The target, a type II toxin-antitoxin system RelE/ParE family toxin from Pseudomonadota: MAIYRLFPAAEADLENIWHYTLRMWGTDQAVSYLDGFEHAFRFLSNTPHVCRERFEFTPPVRIFHHEKHLIVYLVREGEVHVVRILHENMDVDEQLADE

The starting design, a 93-residue minibinder: DKVEVELEGEKFYISEDPEDLLEILKAILKVAEKEGDEDLIKTVETMIEMVENGEVPYFVKWYLAKVLSRRTEDEELKKVLNKMVEFFEELLQ

Computed backbone of the complex, before any changes:
Amino acid sequence: MAIYRLFPAAEADLENIWHYTLRMWGTDQAVSYLDGFEHAFRFLSNTPHVCRERFEFTPPVRIFHHEKHLIVYLVREGEVHVVRILHENMDVDEQLADE
Amino acid sequence: DKVEVELEGEKFYISEDPEDLLEILKAILKVAEKEGDEDLIKTVETMIEMVENGEVPYFVKWYLAKVLSRRTEDEELKKVLNKMVEFFEELLQ
């Protein structure tokens, strides 16, 4: 059972990643990458404190590096909440400020 | 189990049976082609390929149905895809 949720912004991020990866990498690689995100989300839901809280952000977030992307998440009431999914080259401060 | 739906005046079934799923996906593809949205079309084509190749993670089916539902501008198709999302969501448990 998955004990994680994606914020609307993270849902939009993942949709953009799907369309981009499908266009640029083709079917097999895009599907594999999408499935890899689900495995990463389940891993985080089972070990939510594996990444330290980053208090330089408001609210503090945790950042898990998955392949070419950063999964930015919070832990609330034992649940993992995915806030954003950002390309590894993006500035996290700048991207979270747009929330 | 399976769920009966109607799309463009024809009846289809949302089920785990690949033959049922391929039938509705091919009908969905025709609607996507009329919309002319290339990302929508490619996503449906990908789902068809995955089902034809025999093994599709439930998460991928569930998520791609959601992507299609949010992206299509056809209200009848959106309703069908929402039922598909519900169907696969129950299987994810």

The site was a largely helical face of the target, where nonpolar Leu14, Trp18, Val31 and Leu34 lay among acidic Glu11, Glu15, Asp35 and Glu38. The binder met it with its second and third helices and the loop between them. Every structure and outcome here was computed, and none was measured. Each variant was built on the template, the best design up to that point, and compared with it.

The first variant carried Lys42Glu, in the binder's second helix, where lysine had grazed the target's Leu22. Computed binding went down, and the change was dropped. The glutamate only brushed the target's His19, while the binder's Thr43 lost its hydrogen bond and packing with the target's Trp18. That indirect loss may have been the cost.

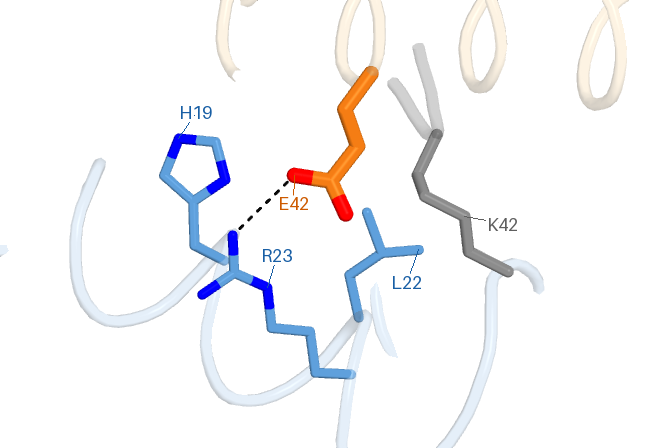
Lys42Glu, with the old side chain in gray, the new one in orange, and the target's His19, Leu22 and Arg23 in blue. Only one of the repeated predictions is pictured each time, with dashes for its possible hydrogen bonds; the description keeps to bonds found in a majority of the models.

Phe59Ile and Arg71Lys came together in the third helix. The phenylalanine had rested against the target's Leu34 and Glu38, and the arginine had just reached its His19. The pair was predicted to weaken binding severely and was discarded. No reliable bound arrangement emerged. Losing the aromatic ring seemed the likelier cause, though this variant could not separate the changes.

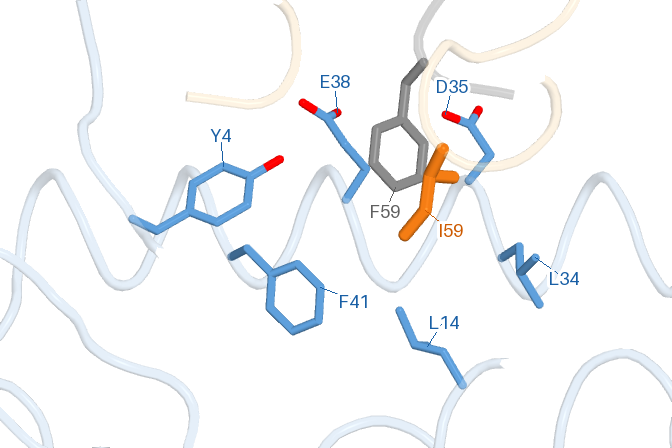
Phe59Ile beside the target's Tyr4, Leu14, Leu34, Asp35, Glu38 and Phe41.

Leu64Phe enlarged a third-helix side chain that lay against the target's Trp18 and Leu34. It was predicted to be harmless but no improvement, so leucine stayed. Phenylalanine kept the Trp18 contact, and the binder shifted, gaining packing on the target's Leu14, Thr27 and Val31 while losing polar links to its Trp18 and Arg23. These probably balanced out.

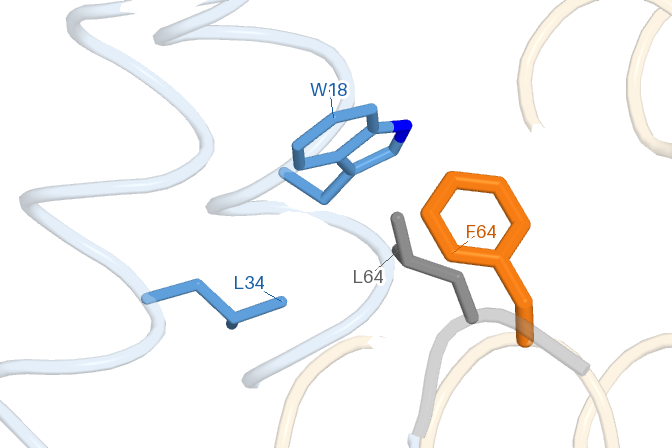
Leu64Phe with the target's Trp18 and Leu34.

Tyr63His was paired with Lys66Gln, both in the third helix. The tyrosine had covered the target's Leu14 and Leu34 and hydrogen-bonded to the backbone of its Glu15; the lysine had formed a salt bridge with its Glu11. Computed binding fell sharply, and neither change was kept. The binder could not be placed with confidence. A more polar ring over the leucines, the missing positive charge, or both could have been responsible.

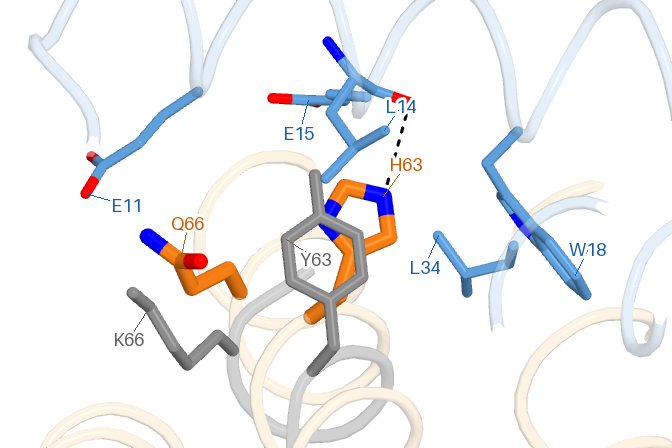
Tyr63His and Lys66Gln near the target's Glu11, Leu14, Glu15, Trp18 and Leu34.

Val67Ile lengthened a third-helix residue that had only skimmed the target's Glu15, Trp18 and His19. The change was predicted to strengthen binding and entered the template. Isoleucine packed against Glu15 and Trp18, suggesting that its extra carbon filled space that valine had left open.

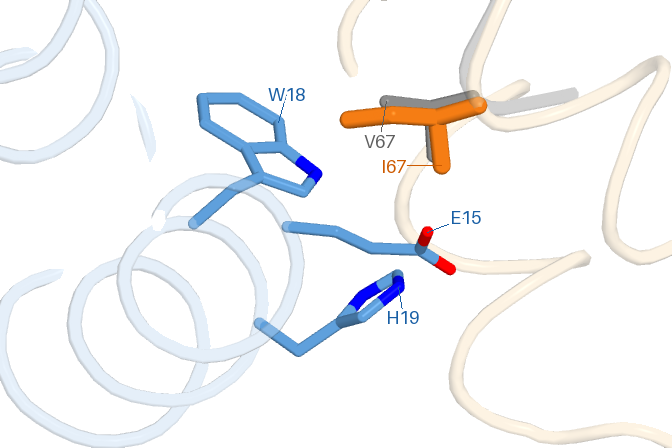
Val67Ile facing the target's Glu15, Trp18 and His19.

In the second helix, Thr46Ala trimmed a side chain that sat against the target's Trp18 and Thr27. Computed binding went up, and the alanine was carried forward. It held both contacts and added the target's Leu22. A small nonpolar residue may have let the helix settle closer without burying a hydroxyl, and alanine also suits helices better than threonine does.

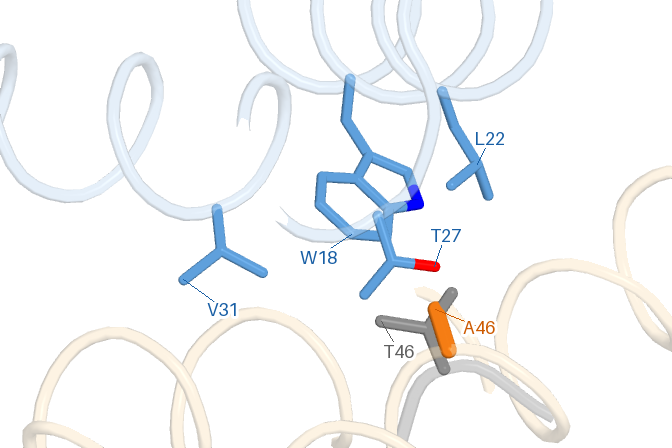
Thr46Ala among the target's Trp18, Leu22, Thr27 and Val31.

The next variant combined Glu49Tyr in the second helix with Leu64His in the third. The glutamate had packed against and hydrogen-bonded to the target's Thr27, close to the like charge of its Asp28, while the leucine had touched its Trp18 and Leu34. Together they were predicted to diminish binding greatly, and both were dropped. Tyrosine lay against Thr27 and Asp28 and hydrogen-bonded to the latter. Histidine kept only Trp18, and the binder's Val60 also lost Leu34. A polar ring in the nonpolar center was a plausible culprit, but it was not tested alone.

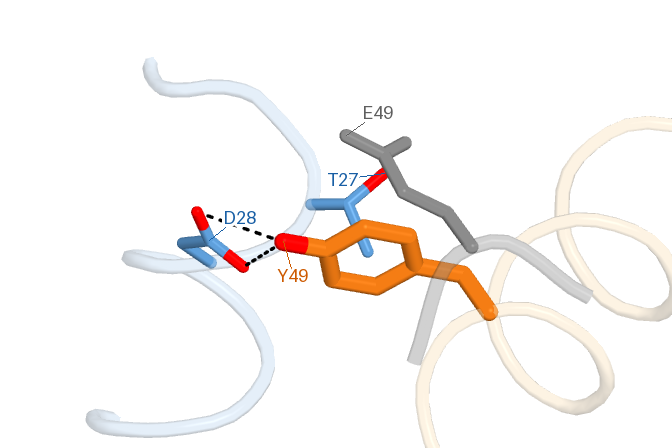
Glu49Tyr next to the target's Thr27 and Asp28.

Lys42Glu was tried again on the updated template, where the lysine lightly touched the target's Leu22 and Arg23. This time computed binding hardly moved, and lysine remained. The glutamate packed against the target's His19, Leu22 and Arg23, with a hydrogen bond to His19 and a salt bridge to Arg23. Those contacts did not explain the flat result, although exposed polar pairs often gain little because they must compete with water.

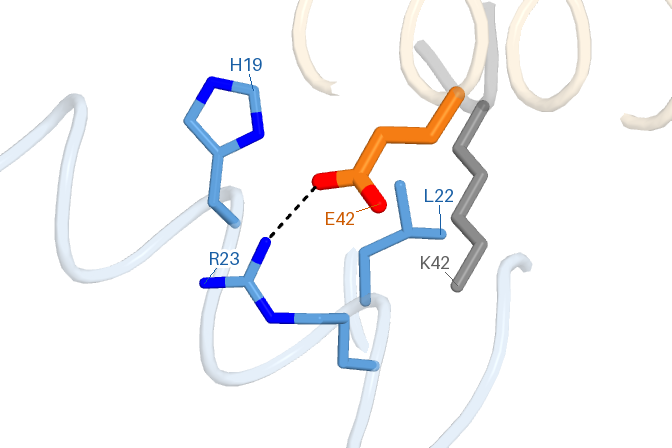
Lys42Glu with the target's His19, Leu22 and Arg23.

Thr43Ile replaced the second-helix residue that both leaned on the target's Trp18 and hydrogen-bonded to it. The change was predicted to be very harmful and was discarded. No dependable model of the complex resulted. Isoleucine lacks the hydroxyl and is bulkier; since the Leu64Phe variant had tolerated losing this hydrogen bond, crowding may have contributed.

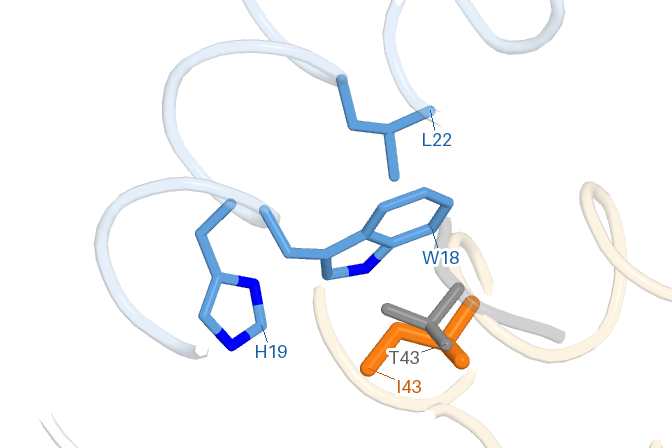
Thr43Ile beside the target's Trp18, His19 and Leu22.

Glu23Lys, Tyr63Val and Arg71Ile were made together. The binder's Glu23, in the first helix, had no lasting contact with the target. Tyr63 had packed on the target's Leu14 and Leu34 and hydrogen-bonded to the backbone at its Glu11 and Glu15, and Arg71 had grazed its His19. The set was predicted to boost binding, and all three joined the template. Lys23 stayed clear of the target, Val63 touched its Leu34, and Ile71 brushed its Glu15 and His19. The binder's Phe59 gained packing on the target's Phe41, and its Arg70 on Glu15. A smaller nonpolar residue at 63 may have let the third helix seat better, but no single change could be credited.

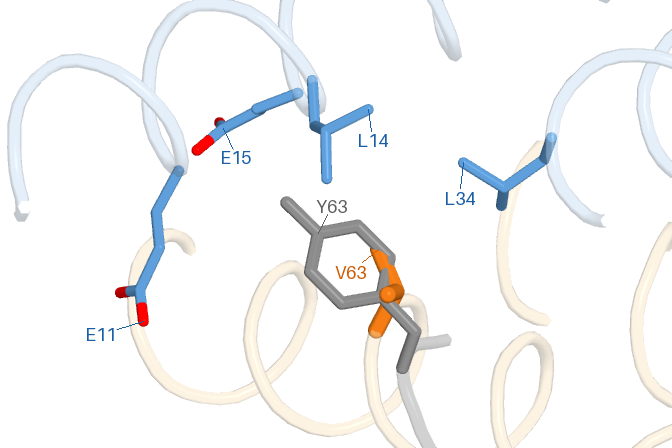
Tyr63Val near the target's Glu11, Leu14, Glu15 and Leu34.

Pro57Lys, in the loop, was combined with Phe59Arg. The proline had rested on the target's Asp35, and the phenylalanine by then lay against its Tyr4, Leu34, Glu38 and Phe41. Computed binding dropped steeply, leaving the template as it was. Lysine packed on the target's Val31 and Asp35. Arginine formed a salt bridge with Glu38 and a hydrogen bond with Tyr4 but gave up Leu34, and the second helix lost packing too. The new polar links may have been a poor trade for the ring.

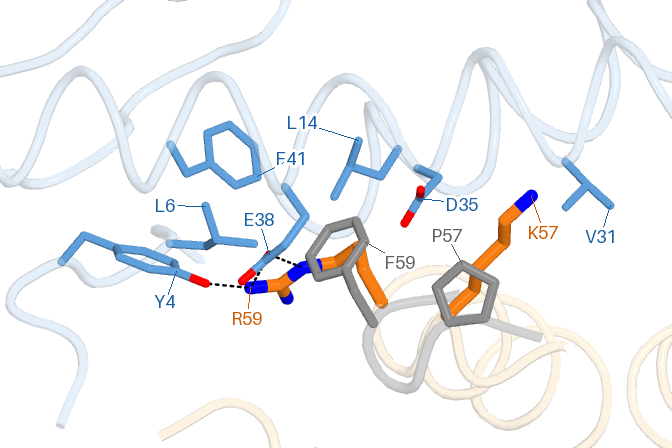
Phe59Arg and Pro57Lys with the target's Tyr4, Leu6, Leu14, Val31, Asp35, Glu38 and Phe41.

Another variant joined Phe59Arg to Asp39Gln and Lys42Glu in the second helix. Phe59 had occupied the same patch, Asp39 had lain against the target's His19, and Lys42 had skimmed its Leu22. The combination was predicted to weaken binding greatly and was set aside. Gln39 kept the His19 contact, and Glu42 made only glancing ones. Arg59 paired with the target's Glu38 but sat near the like charge of the target's Arg42, and the binder's Lys66 lost its salt bridge. Suspicion again fell on position 59.

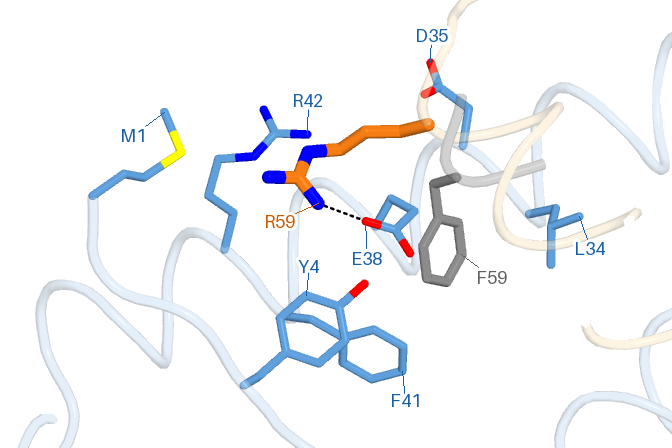
Phe59Arg among the target's Met1, Tyr4, Leu34, Asp35, Glu38, Phe41 and Arg42.

Leu64Gln and Lys66Arg altered the leucine on the target's Trp18 and Leu34 and the lysine paired with its Glu11. Computed binding went far down, and neither was retained. Arginine bridged to both Glu11 and Glu15 of the target, but glutamine touched only Trp18, and the binder's Thr43 lost hold of that ring. As with histidine, a polar residue at 64 was the likelier problem, though it was not isolated.

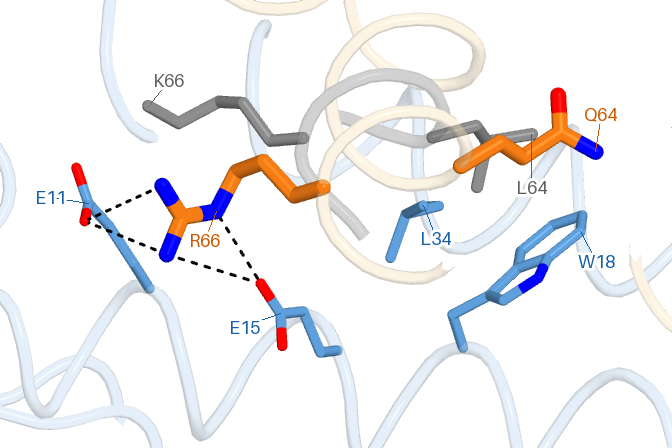
Lys66Arg and Leu64Gln facing the target's Glu11, Glu15, Trp18 and Leu34.

Phe59Arg was then made alone, removing the ring from the target's Tyr4, Leu34, Glu38 and Phe41. It was predicted to be strongly harmful and was dropped. The arginine hydrogen-bonded to Tyr4 but reproduced none of the packing. This change was thus enough for a large predicted loss, presumably because a flexible, charged chain covered the patch poorly.

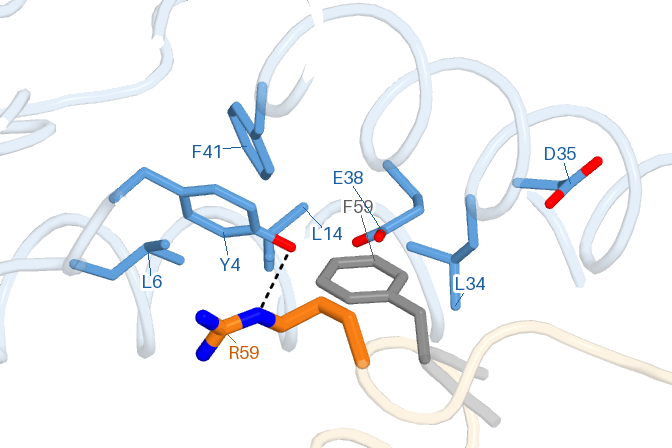
Phe59Arg with the target's Tyr4, Leu6, Leu14, Leu34, Asp35, Glu38 and Phe41.

Phe59Ser put a small polar residue in place of the same ring. Computed binding fell a long way, so phenylalanine stayed. Serine hydrogen-bonded to the target's Asp35 and touched its Glu38, but no longer reached its Tyr4, Leu34 or Phe41. Taken with the arginine and isoleucine variants, this suggested a need for a broad nonpolar surface.

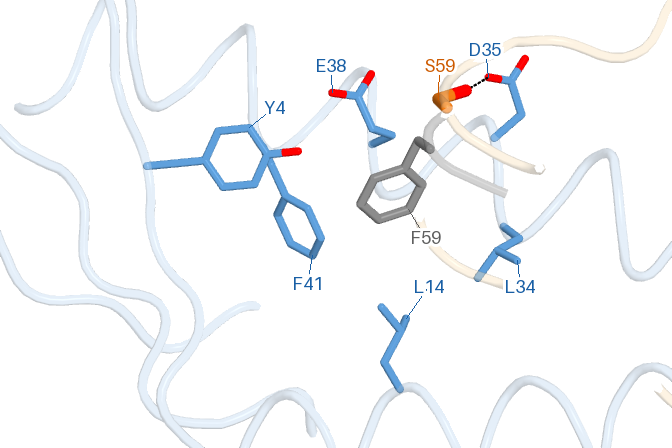
Phe59Ser near the target's Tyr4, Leu14, Leu34, Asp35, Glu38 and Phe41.

Arg70Leu exchanged a third-helix residue that packed along the target's Glu15 and formed a salt bridge with it. The change was predicted to diminish binding sharply and was not kept. Leucine found no stable partner, and the binder moved on the target. Arginine's reach and charge had probably anchored this end of the helix.

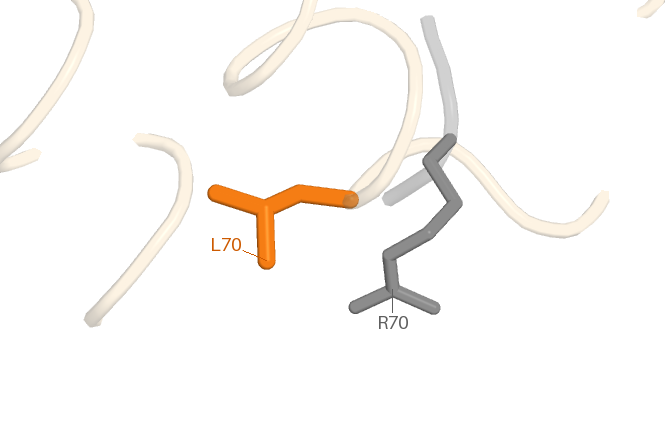
Arg70Leu, with the old binder laid onto the new pose and no target residue near enough to be drawn.

Asn53Lys, in the second helix, came with Pro57Lys. The asparagine had only just met the target's Asp28, and the proline had rested on its Asp35. Computed binding rose, and both were adopted. Lys53 formed a salt bridge with Asp28 and Lys57 packed on Asp35, although the binder's Ala46 lost the target's Leu22 and Thr27. Positive charge probably suited this acidic edge, but the share of each lysine was unknown.

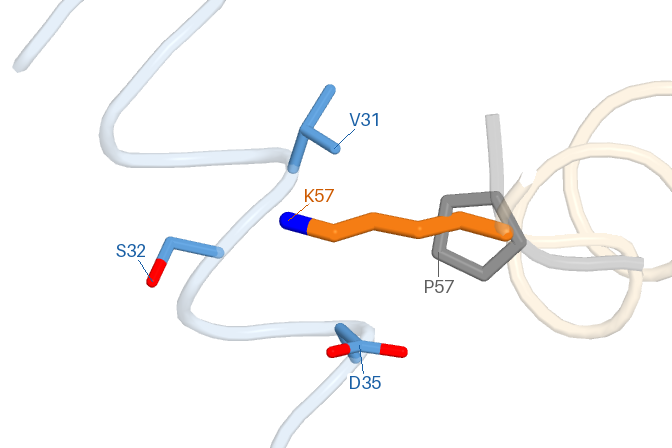
Pro57Lys beside the target's Val31, Ser32 and Asp35.

That variant was the best overall, with a confidently modelled interface and predicted binding far above that of the start. It carried Glu23Lys, Thr46Ala, Asn53Lys, Pro57Lys, Tyr63Val, Val67Ile and Arg71Ile.

Its sequence: DKVEVELEGEKFYISEDPEDLLKILKAILKVAEKEGDEDLIKTVEAMIEMVEKGEVKYFVKWVLAKILSRITEDEELKKVLNKMVEFFEELLQ

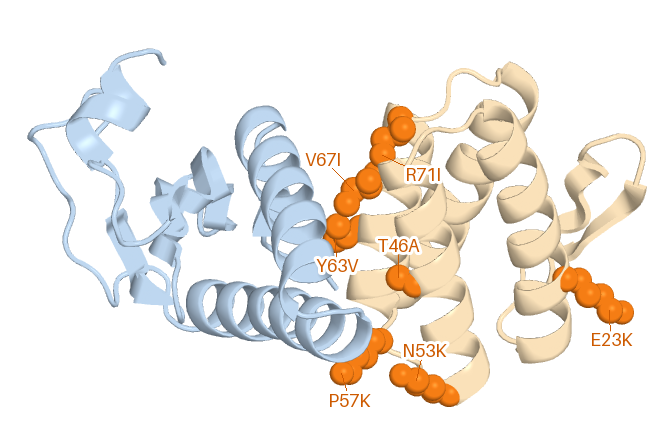
The whole final complex, with the target in pale blue, the binder in pale orange, and side chains that differ from the start as orange spheres.

The predictions favored a closely fitted, mostly nonpolar center. Around the target's Trp18, the binder did best with a small hydrogen-bonding threonine at 43, alanine at 46, leucine at 64 (phenylalanine was tolerated) and isoleucine at 67. Its Met50, Val60 and Val63 covered the target's Val31 and Leu34, and position 59 called for phenylalanine against the target's Glu38 and Phe41.

At the acidic edges, the predictions favored long, positive side chains, most clearly the binder's Arg70 opposite the target's Glu15. Lys66 opposite Glu11, Lys53 opposite Asp28 and Lys57 beside Asp35 fitted that pattern, though none was varied alone. The predictions argued against replacing the ring at 59, putting isoleucine at 43 or removing the charge at 70, and less directly against polar residues at 64. New salt bridges and hydrogen bonds did not make up for lost packing in the center.